# Fitting a minibinder to a Bacillales cupin

The surface this binder covers lies near the C-terminus of a cupin type-2 domain-containing protein from Bacillales. Short helices and loops there present prolines and aliphatic side chains, interspersed with polar and acidic groups.

Target sequence: MSTFLDVMGPRIQLLTELSENRDYSIMKAEVPPGVIVPVHSHGDRETFVVLSGELEAFTEDSWKAVKAGDTIDIPGNVKHAWRNSSNEIVTLLVVSTVRMGEFFNEIGRPVDTVPPGPPAPDVLQHFVEVAIAYGYWLGTPDDNASIGISLG

Starting minibinder, 71 residues: MEENLTEEQKRLAKRAKDELEEAVKKYPNFDIYAVFHIGDRDEGEYYAYAIAYKNEDGEWEVHAFVRKIKR

The binder's first helix and the loop after it gather around target Pro141 and Asp142. Its three strands face the target's Pro118/Pro119 loop and the helix carrying Pro121, Leu124, Gln125, Val128, Glu129 and Ile132. All mutations are in the binder, and any residue numbered above 71 belongs to the target. The structures and binding changes described here are computational predictions, not experimental observations.

## 1. Asp31Glu/Phe65Ser

The prediction for Asp31Glu/Phe65Ser is reduced affinity relative to the starting design. Binder Asp31, in the loop, has no stable partner, while Phe65 on the third strand rests against target Gln125. Losing that ring may be the cost, but the variant cannot be placed reliably on the target, and neither mutation is isolated.

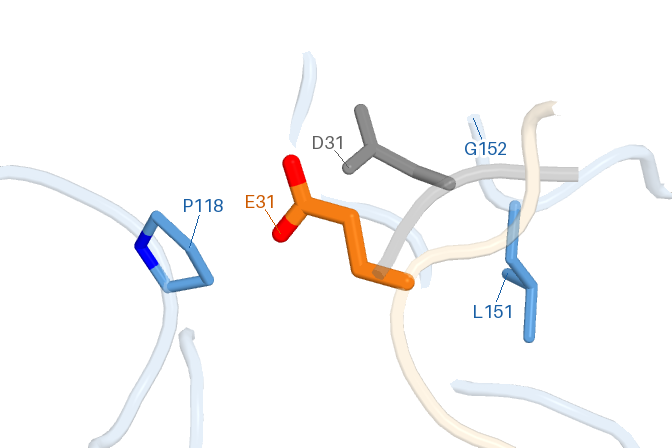
Asp31Glu near target Pro118, Leu151 and Gly152, with the old side chain gray, the new one orange and target residues blue. In every panel, a dashed line is a polar contact in that particular model; the discussion ignores those that don't recur across predictions.

## 2. Phe30Ala/Tyr33Ile

Phe30Ala/Tyr33Ile is classed as strongly affinity-reducing in the prediction. Binder loop residue Phe30 lies against target Pro141 and Ser150, and Tyr33 on the first strand covers Pro118 and Pro119. Aromatic faces pair well with proline rings, so removing both plausibly strips away useful packing, although the new binding geometry is uncertain.

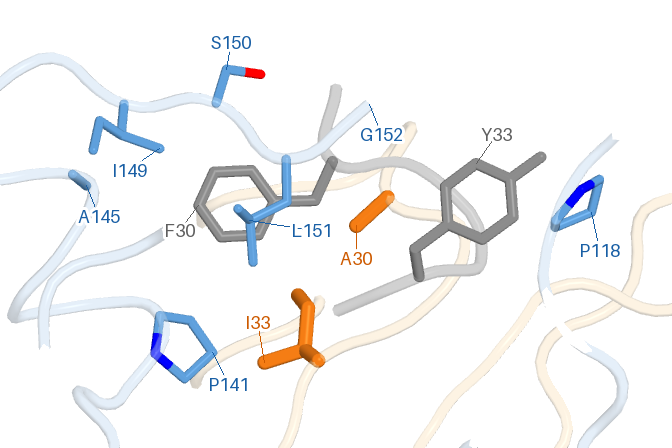
Phe30Ala/Tyr33Ile overlaid on the earlier pose, near target Pro118, Pro141 and Ser150.

## 3. Ala34Val/Tyr53Leu

Swap in Ala34Val/Tyr53Leu and the design is expected to bind much more weakly. Binder Ala34 on the first strand only grazes target Leu124, while Tyr53 on the second meets Pro121. Leucine may replace that ring poorly, but with paired mutations and no dependable pose, the cause stays open.

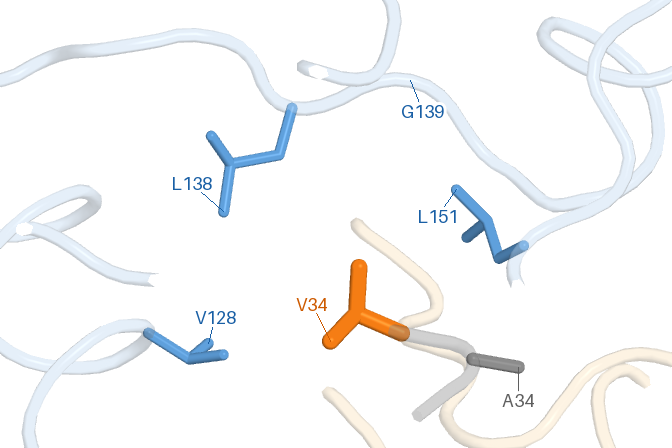
Ala34Val overlaid on the earlier pose, near target Val128, Leu138, Gly139 and Leu151.

## 4. Ala23Leu/Tyr49Trp

For Ala23Leu/Tyr49Trp, the computed result is a large loss of affinity. Binder Ala23 in the helix already touches target Pro141. Tyr49 on the second strand hydrogen-bonds to target Gln125 and Glu129 and lies against Val128 and Ile132. Both replacements add bulk, and tryptophan lacks the hydroxyl. Crowding or lost hydrogen bonds could be responsible, though no trustworthy pose emerges to check.

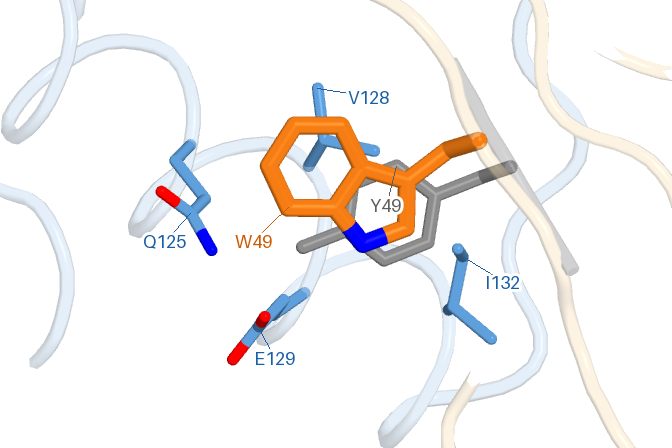
Tyr49Trp overlaid on the earlier pose, near target Gln125, Val128, Glu129 and Ile132.

## 5. Tyr33Phe/Ile51Val

Tyr33Phe/Ile51Val is modelled as affinity-reducing, so the starting design remains the running best. Binder Tyr33, beside target Pro118 and Pro119, loses its hydroxyl. Ile51, which reaches from the second strand to target Leu124 and Gln125, loses a methyl group. Either trim might loosen the fit, but the variant's placement is too uncertain to tell.

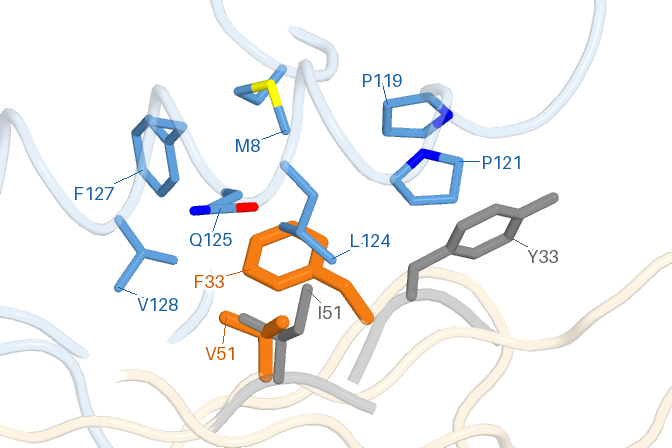
Tyr33Phe/Ile51Val near target Pro119, Pro121, Leu124 and Gln125.

## 6. Phe30Trp

Put in Phe30Trp and the design becomes a stronger predicted binder and the new running best. Tryptophan keeps phenylalanine's contacts with target Pro141 and Ser150, extends to Ala145 and Leu151, and hydrogen-bonds to Ser150. Its broader ring and NH donor seem well suited to this partly polar patch.

The pose also shifts. Binder Asp31 now meets target Pro118, and binder Ile32 meets Pro119 and Leu124. Meanwhile binder Phe36 leaves target Thr140, and His37 and Tyr49 leave target Ile132. The gain belongs to this mutation, though some of it may come through repositioning.

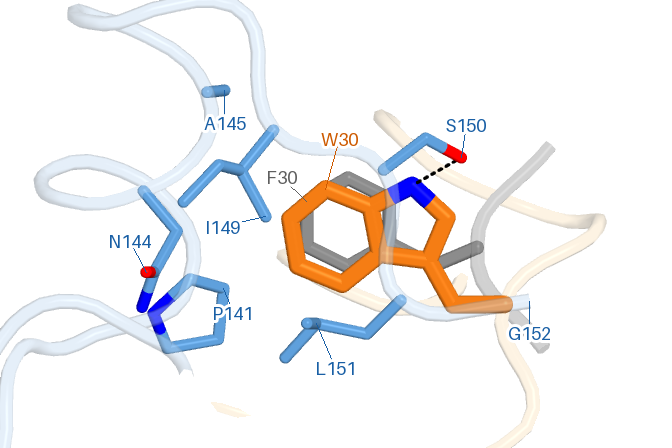
Phe30Trp near target Pro141, Ala145, Ser150 and Leu151.

## 7. Tyr27Asn/Asp31Leu

The prediction for Tyr27Asn/Asp31Leu is lower affinity. Binder loop residue Tyr27 covers target Pro141, Asp142 and Ala145 and hydrogen-bonds to Asp142, whereas asparagine merely brushes Ser150. Leu31 reaches target Pro119 but gives up aspartate's contacts with Pro118 and Gly152 and its backbone hydrogen bond to Leu151. Binder Trp30 also loses Pro141 and Ser150, suggesting that the whole loop is unsettled.

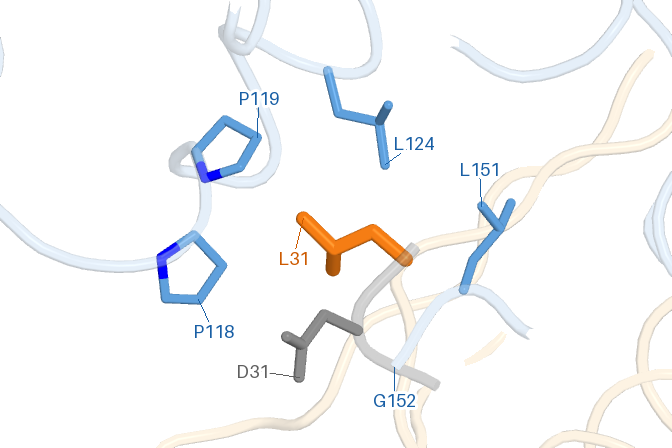
Asp31Leu near target Pro118, Pro119, Leu151 and Gly152.

## 8. Ala34Val/His63Arg

Ala34Val/His63Arg is classed as affinity-enhancing in the prediction, and both mutations join Trp30 in the running best. Binder Ala34 only skims the target, while valine settles against the nonpolar Leu124 and Val128. Position 63 on the third strand has no lasting contact before or after. Valine is therefore the likelier contributor, though it is not tested alone. It also appears in unsuccessful variant 3, with Tyr53Leu and without Trp30, so the accompanying residues matter.

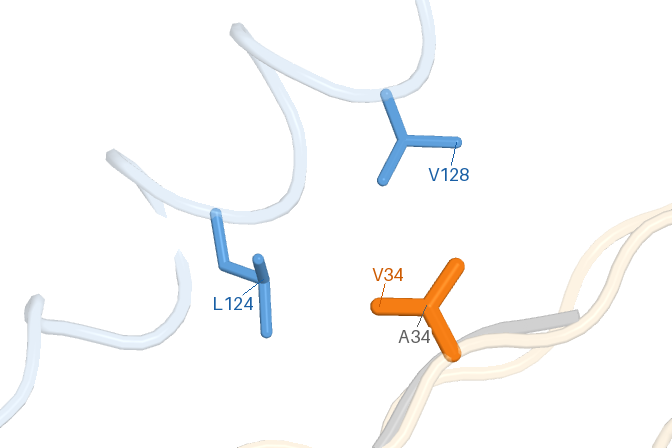
Ala34Val near target Leu124 and Val128.

## 9. Ala23Ser/Asp31Asn

Swap in Ala23Ser/Asp31Asn and predicted binding weakens. Binder Ser23 still touches target Pro141, but brings a hydroxyl to a nonpolar ring. Asn31 retains the backbone bond to target Leu151 and the contact with Gly152, while losing Pro118 and the negative charge. Either mutation could outweigh the contact that binder Tyr49 regains with Ile132.

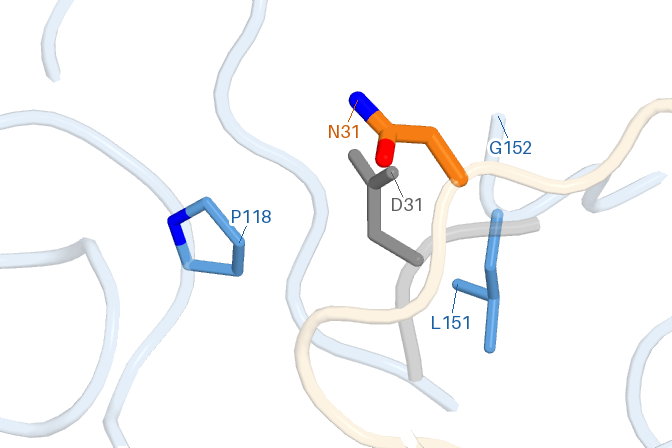
Asp31Asn near target Pro118, Leu151 and Gly152.

## 10. Phe65Ser/Arg67Lys

For Phe65Ser/Arg67Lys, computed affinity falls sharply. On the binder's third strand, Lys67 preserves arginine's salt bridge to target Glu129, but Ser65 loses the packing against Gln125. Binder Leu20 also leaves target Pro141. New contacts from binder Val35 to Pro141 and from Arg63 to Asp122 and Gln125 do not compensate. The missing phenyl ring is the likelier cause, consistent with variant 1.

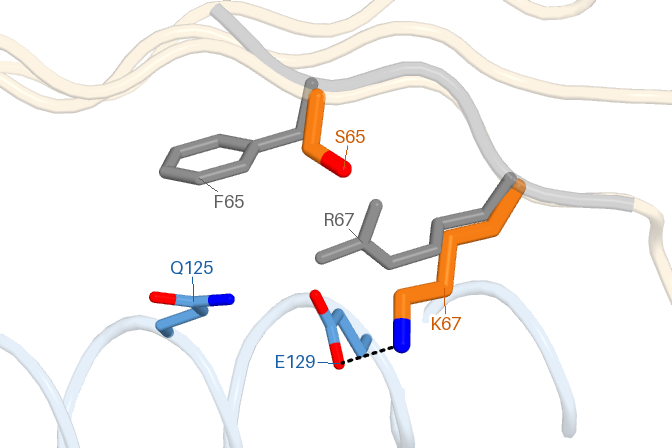
Phe65Ser/Arg67Lys near target Gln125 and Glu129.

## 11. Tyr49Ser

Tyr49Ser is modelled as strongly affinity-reducing. The binder's tyrosine lies across target Gln125, Val128 and Glu129, hydrogen-bonding to the polar pair, while serine scarcely reaches Val128. A hydroxyl apparently does little without the ring that positions it and supplies packing. Binder Arg63 again picks up Asp122 and Gln125, and Phe65 meets Val128, without rescuing the variant.

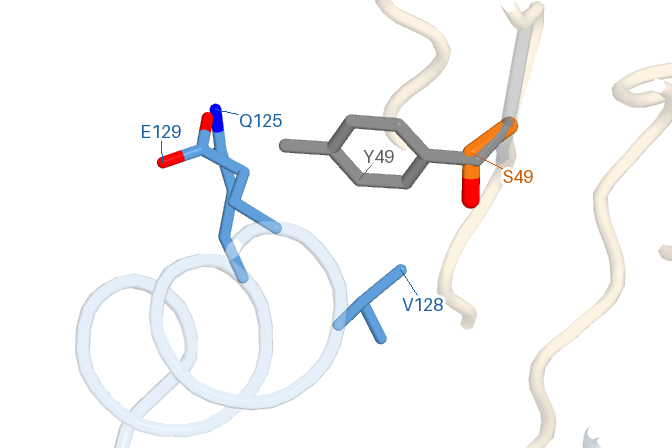
Tyr49Ser near target Gln125, Val128 and Glu129.

## 12. Tyr33Met/Arg67Lys

Introduce Tyr33Met/Arg67Lys and the design is expected to bind more tightly, so both mutations are carried forward. By now binder Tyr33 only grazes target Leu124, and flexible, nonpolar methionine instead reaches Pro141. Lys67 stays against target Glu129 but lacks the salt bridge. Elsewhere, binder Tyr47 gains packing with Glu129, while Tyr27 loses packing with Asp142 and Ile51 with Gln125. Methionine's new contact is a plausible source of the gain, but the two mutations cannot be separated.

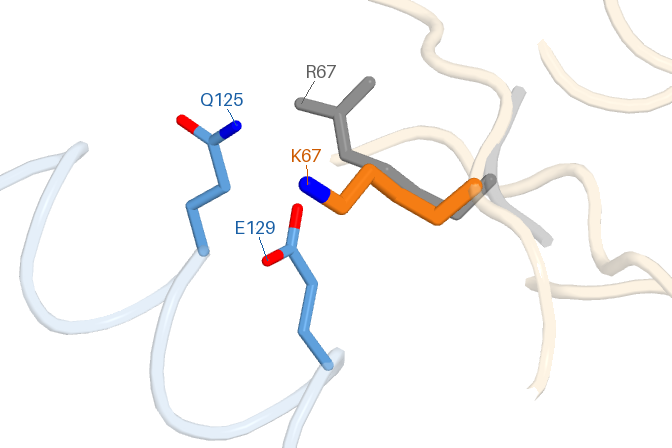
Arg67Lys near target Gln125 and Glu129.

## 13. Val34Pro/Phe36Ala

The prediction for Val34Pro/Phe36Ala is reduced affinity. Binder position 34 trades target Leu124 and Val128 for Thr140, Pro141 and Leu151. Phe36, which in the running best lies against target Ile132 and Leu138, becomes an alanine with no stable partner. Binder Ile32 gains a backbone bond to Leu151 but leaves Leu124. Reduced coverage of the target helix may explain the loss, and proline may also distort the first strand.

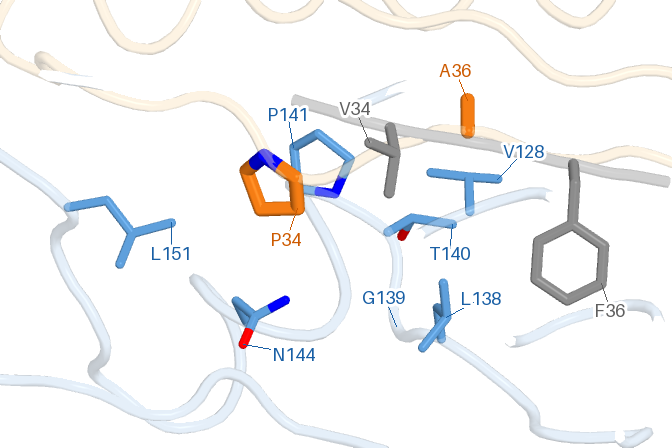
Val34Pro/Phe36Ala near target Val128, Leu138, Thr140, Pro141 and Leu151.

## 14. Tyr49Ser

Tyr49Ser, now in the design carrying Met33 and Lys67, is classed as affinity-reducing in the prediction. Serine only brushes target Val128 and Ile132, and tyrosine's hydrogen bonds to Gln125 and Glu129 disappear. Binder Ile51 and Arg63 both pick up Gln125, but apparently cannot replace the tyrosine. The penalty is smaller than in variant 11 but points the same way.

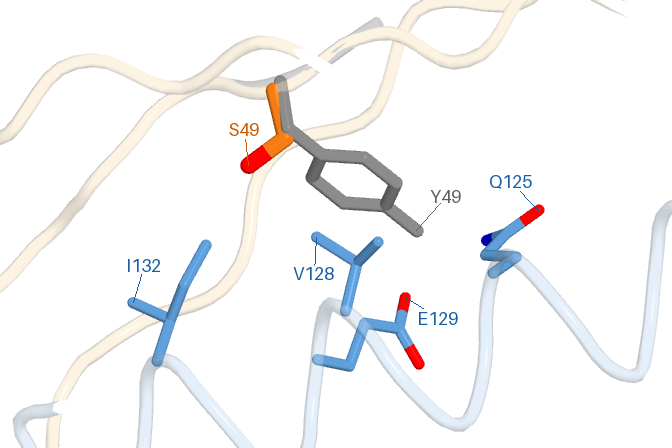
Tyr49Ser near target Gln125, Val128, Glu129 and Ile132.

## 15. Leu20Val

Swap in Leu20Val and the design ends up a far weaker predicted binder. Leucine reaches from the binder's helix to target Pro141, whereas the shorter valine makes no lasting contact. Binder Val35 gains Pro141 and Arg63 pairs with Asp122, while Tyr47 leaves Glu129. Lost reach is the simplest explanation, and valine's lower preference for helices may add to it.

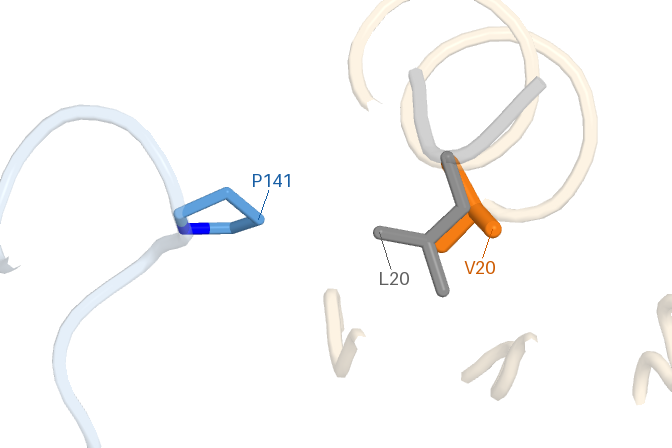
Leu20Val near target Pro141.

## 16. Glu2Ser/Asp31Asn

For Glu2Ser/Asp31Asn, the computed result is lower affinity. Binder position 2, in the N-terminal loop, has no stable target partner in either form. Asn31 keeps aspartate's contacts and adds a hydrogen bond to the backbone of target Gly152, while binder Ile51 loses Pro121. These contacts do not clearly explain the outcome.

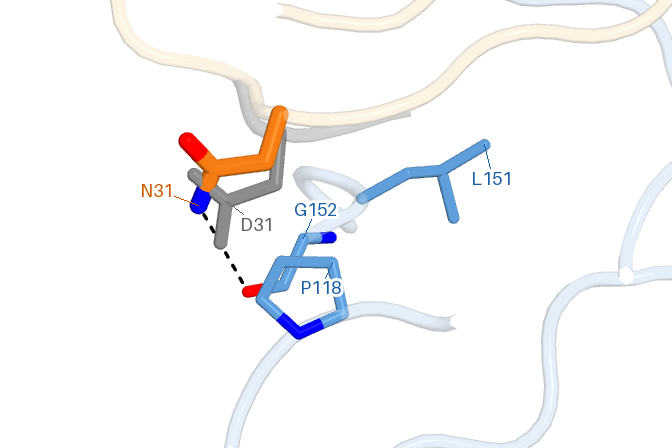
Asp31Asn near target Pro118, Leu151 and Gly152.

## 17. Ile51Tyr

Ile51Tyr is modelled as strongly affinity-reducing. Tyrosine keeps isoleucine's contacts with target Pro121 and Leu124 and adds packing and a hydrogen bond with Gln125. Binder Tyr49 regains Ile132, and Tyr47 loses Glu129. The contacts alone do not account for so large a drop, though the bigger ring may strain the fit between binder sheet and target helix.

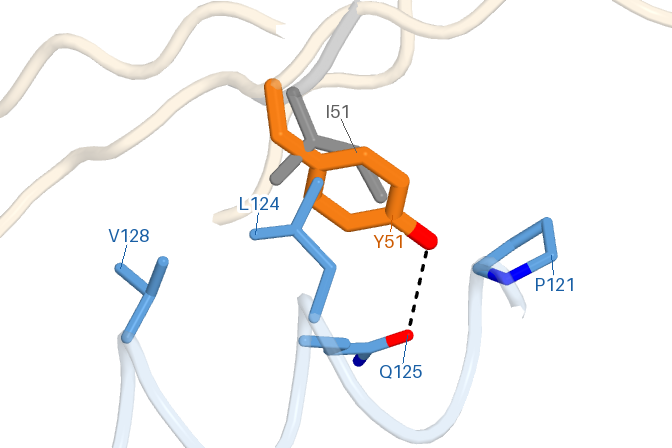
Ile51Tyr near target Pro121, Leu124, Gln125 and Val128.

## The final design

The best design overall is variant 12, which carries Phe30Trp/Tyr33Met/Ala34Val/His63Arg/Arg67Lys. It is predicted to bind far better than the starting design, and its interface is modelled with confidence.

Final sequence: MEENLTEEQKRLAKRAKDELEEAVKKYPNWDIMVVFHIGDRDEGEYYAYAIAYKNEDGEWEVRAFVKKIKR

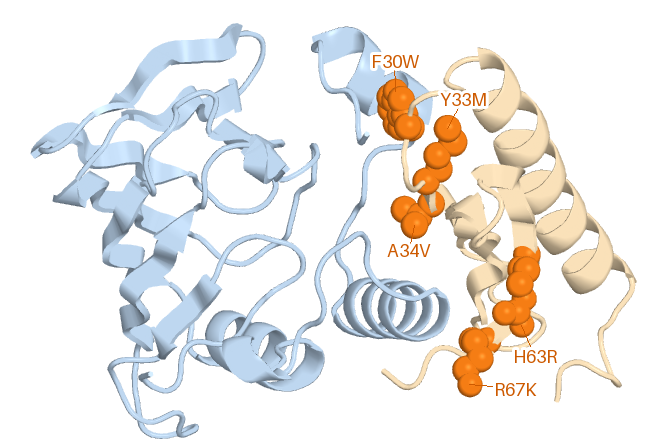
The final complex, with the target pale blue, the binder pale orange and side chains that differ from the start as orange spheres.

## What this target wants from a binder

The predictions favor surrounding target Pro141 with nonpolar and aromatic side chains, here binder Leu20, Ala23, Tyr27, Trp30 and Met33. Single mutations support leucine's reach at 20 and tryptophan at 30, which also hydrogen-bonds to target Ser150. Paired mutations suggest keeping alanine at 23, tyrosine at 27 and aspartate at 31, whose backbone bonds to target Leu151.

Along the target helix from Pro121 to Ile132, they favor binder Tyr49 for its packing and its hydrogen bonds to Gln125 and Glu129, with compact aliphatic residues at 34 and 51. Aromatic rings at 36, 53 and 65 also appear useful, though that evidence comes only from paired mutations.

The predictions argue against shortening binder Leu20 or Tyr49, enlarging Ile51 to tyrosine and, less certainly, placing proline at 34. Extra polar contacts are no guarantee: the salt bridge from binder Arg63 to target Asp122 appears only in variants that lose packing elsewhere and are predicted to bind more weakly.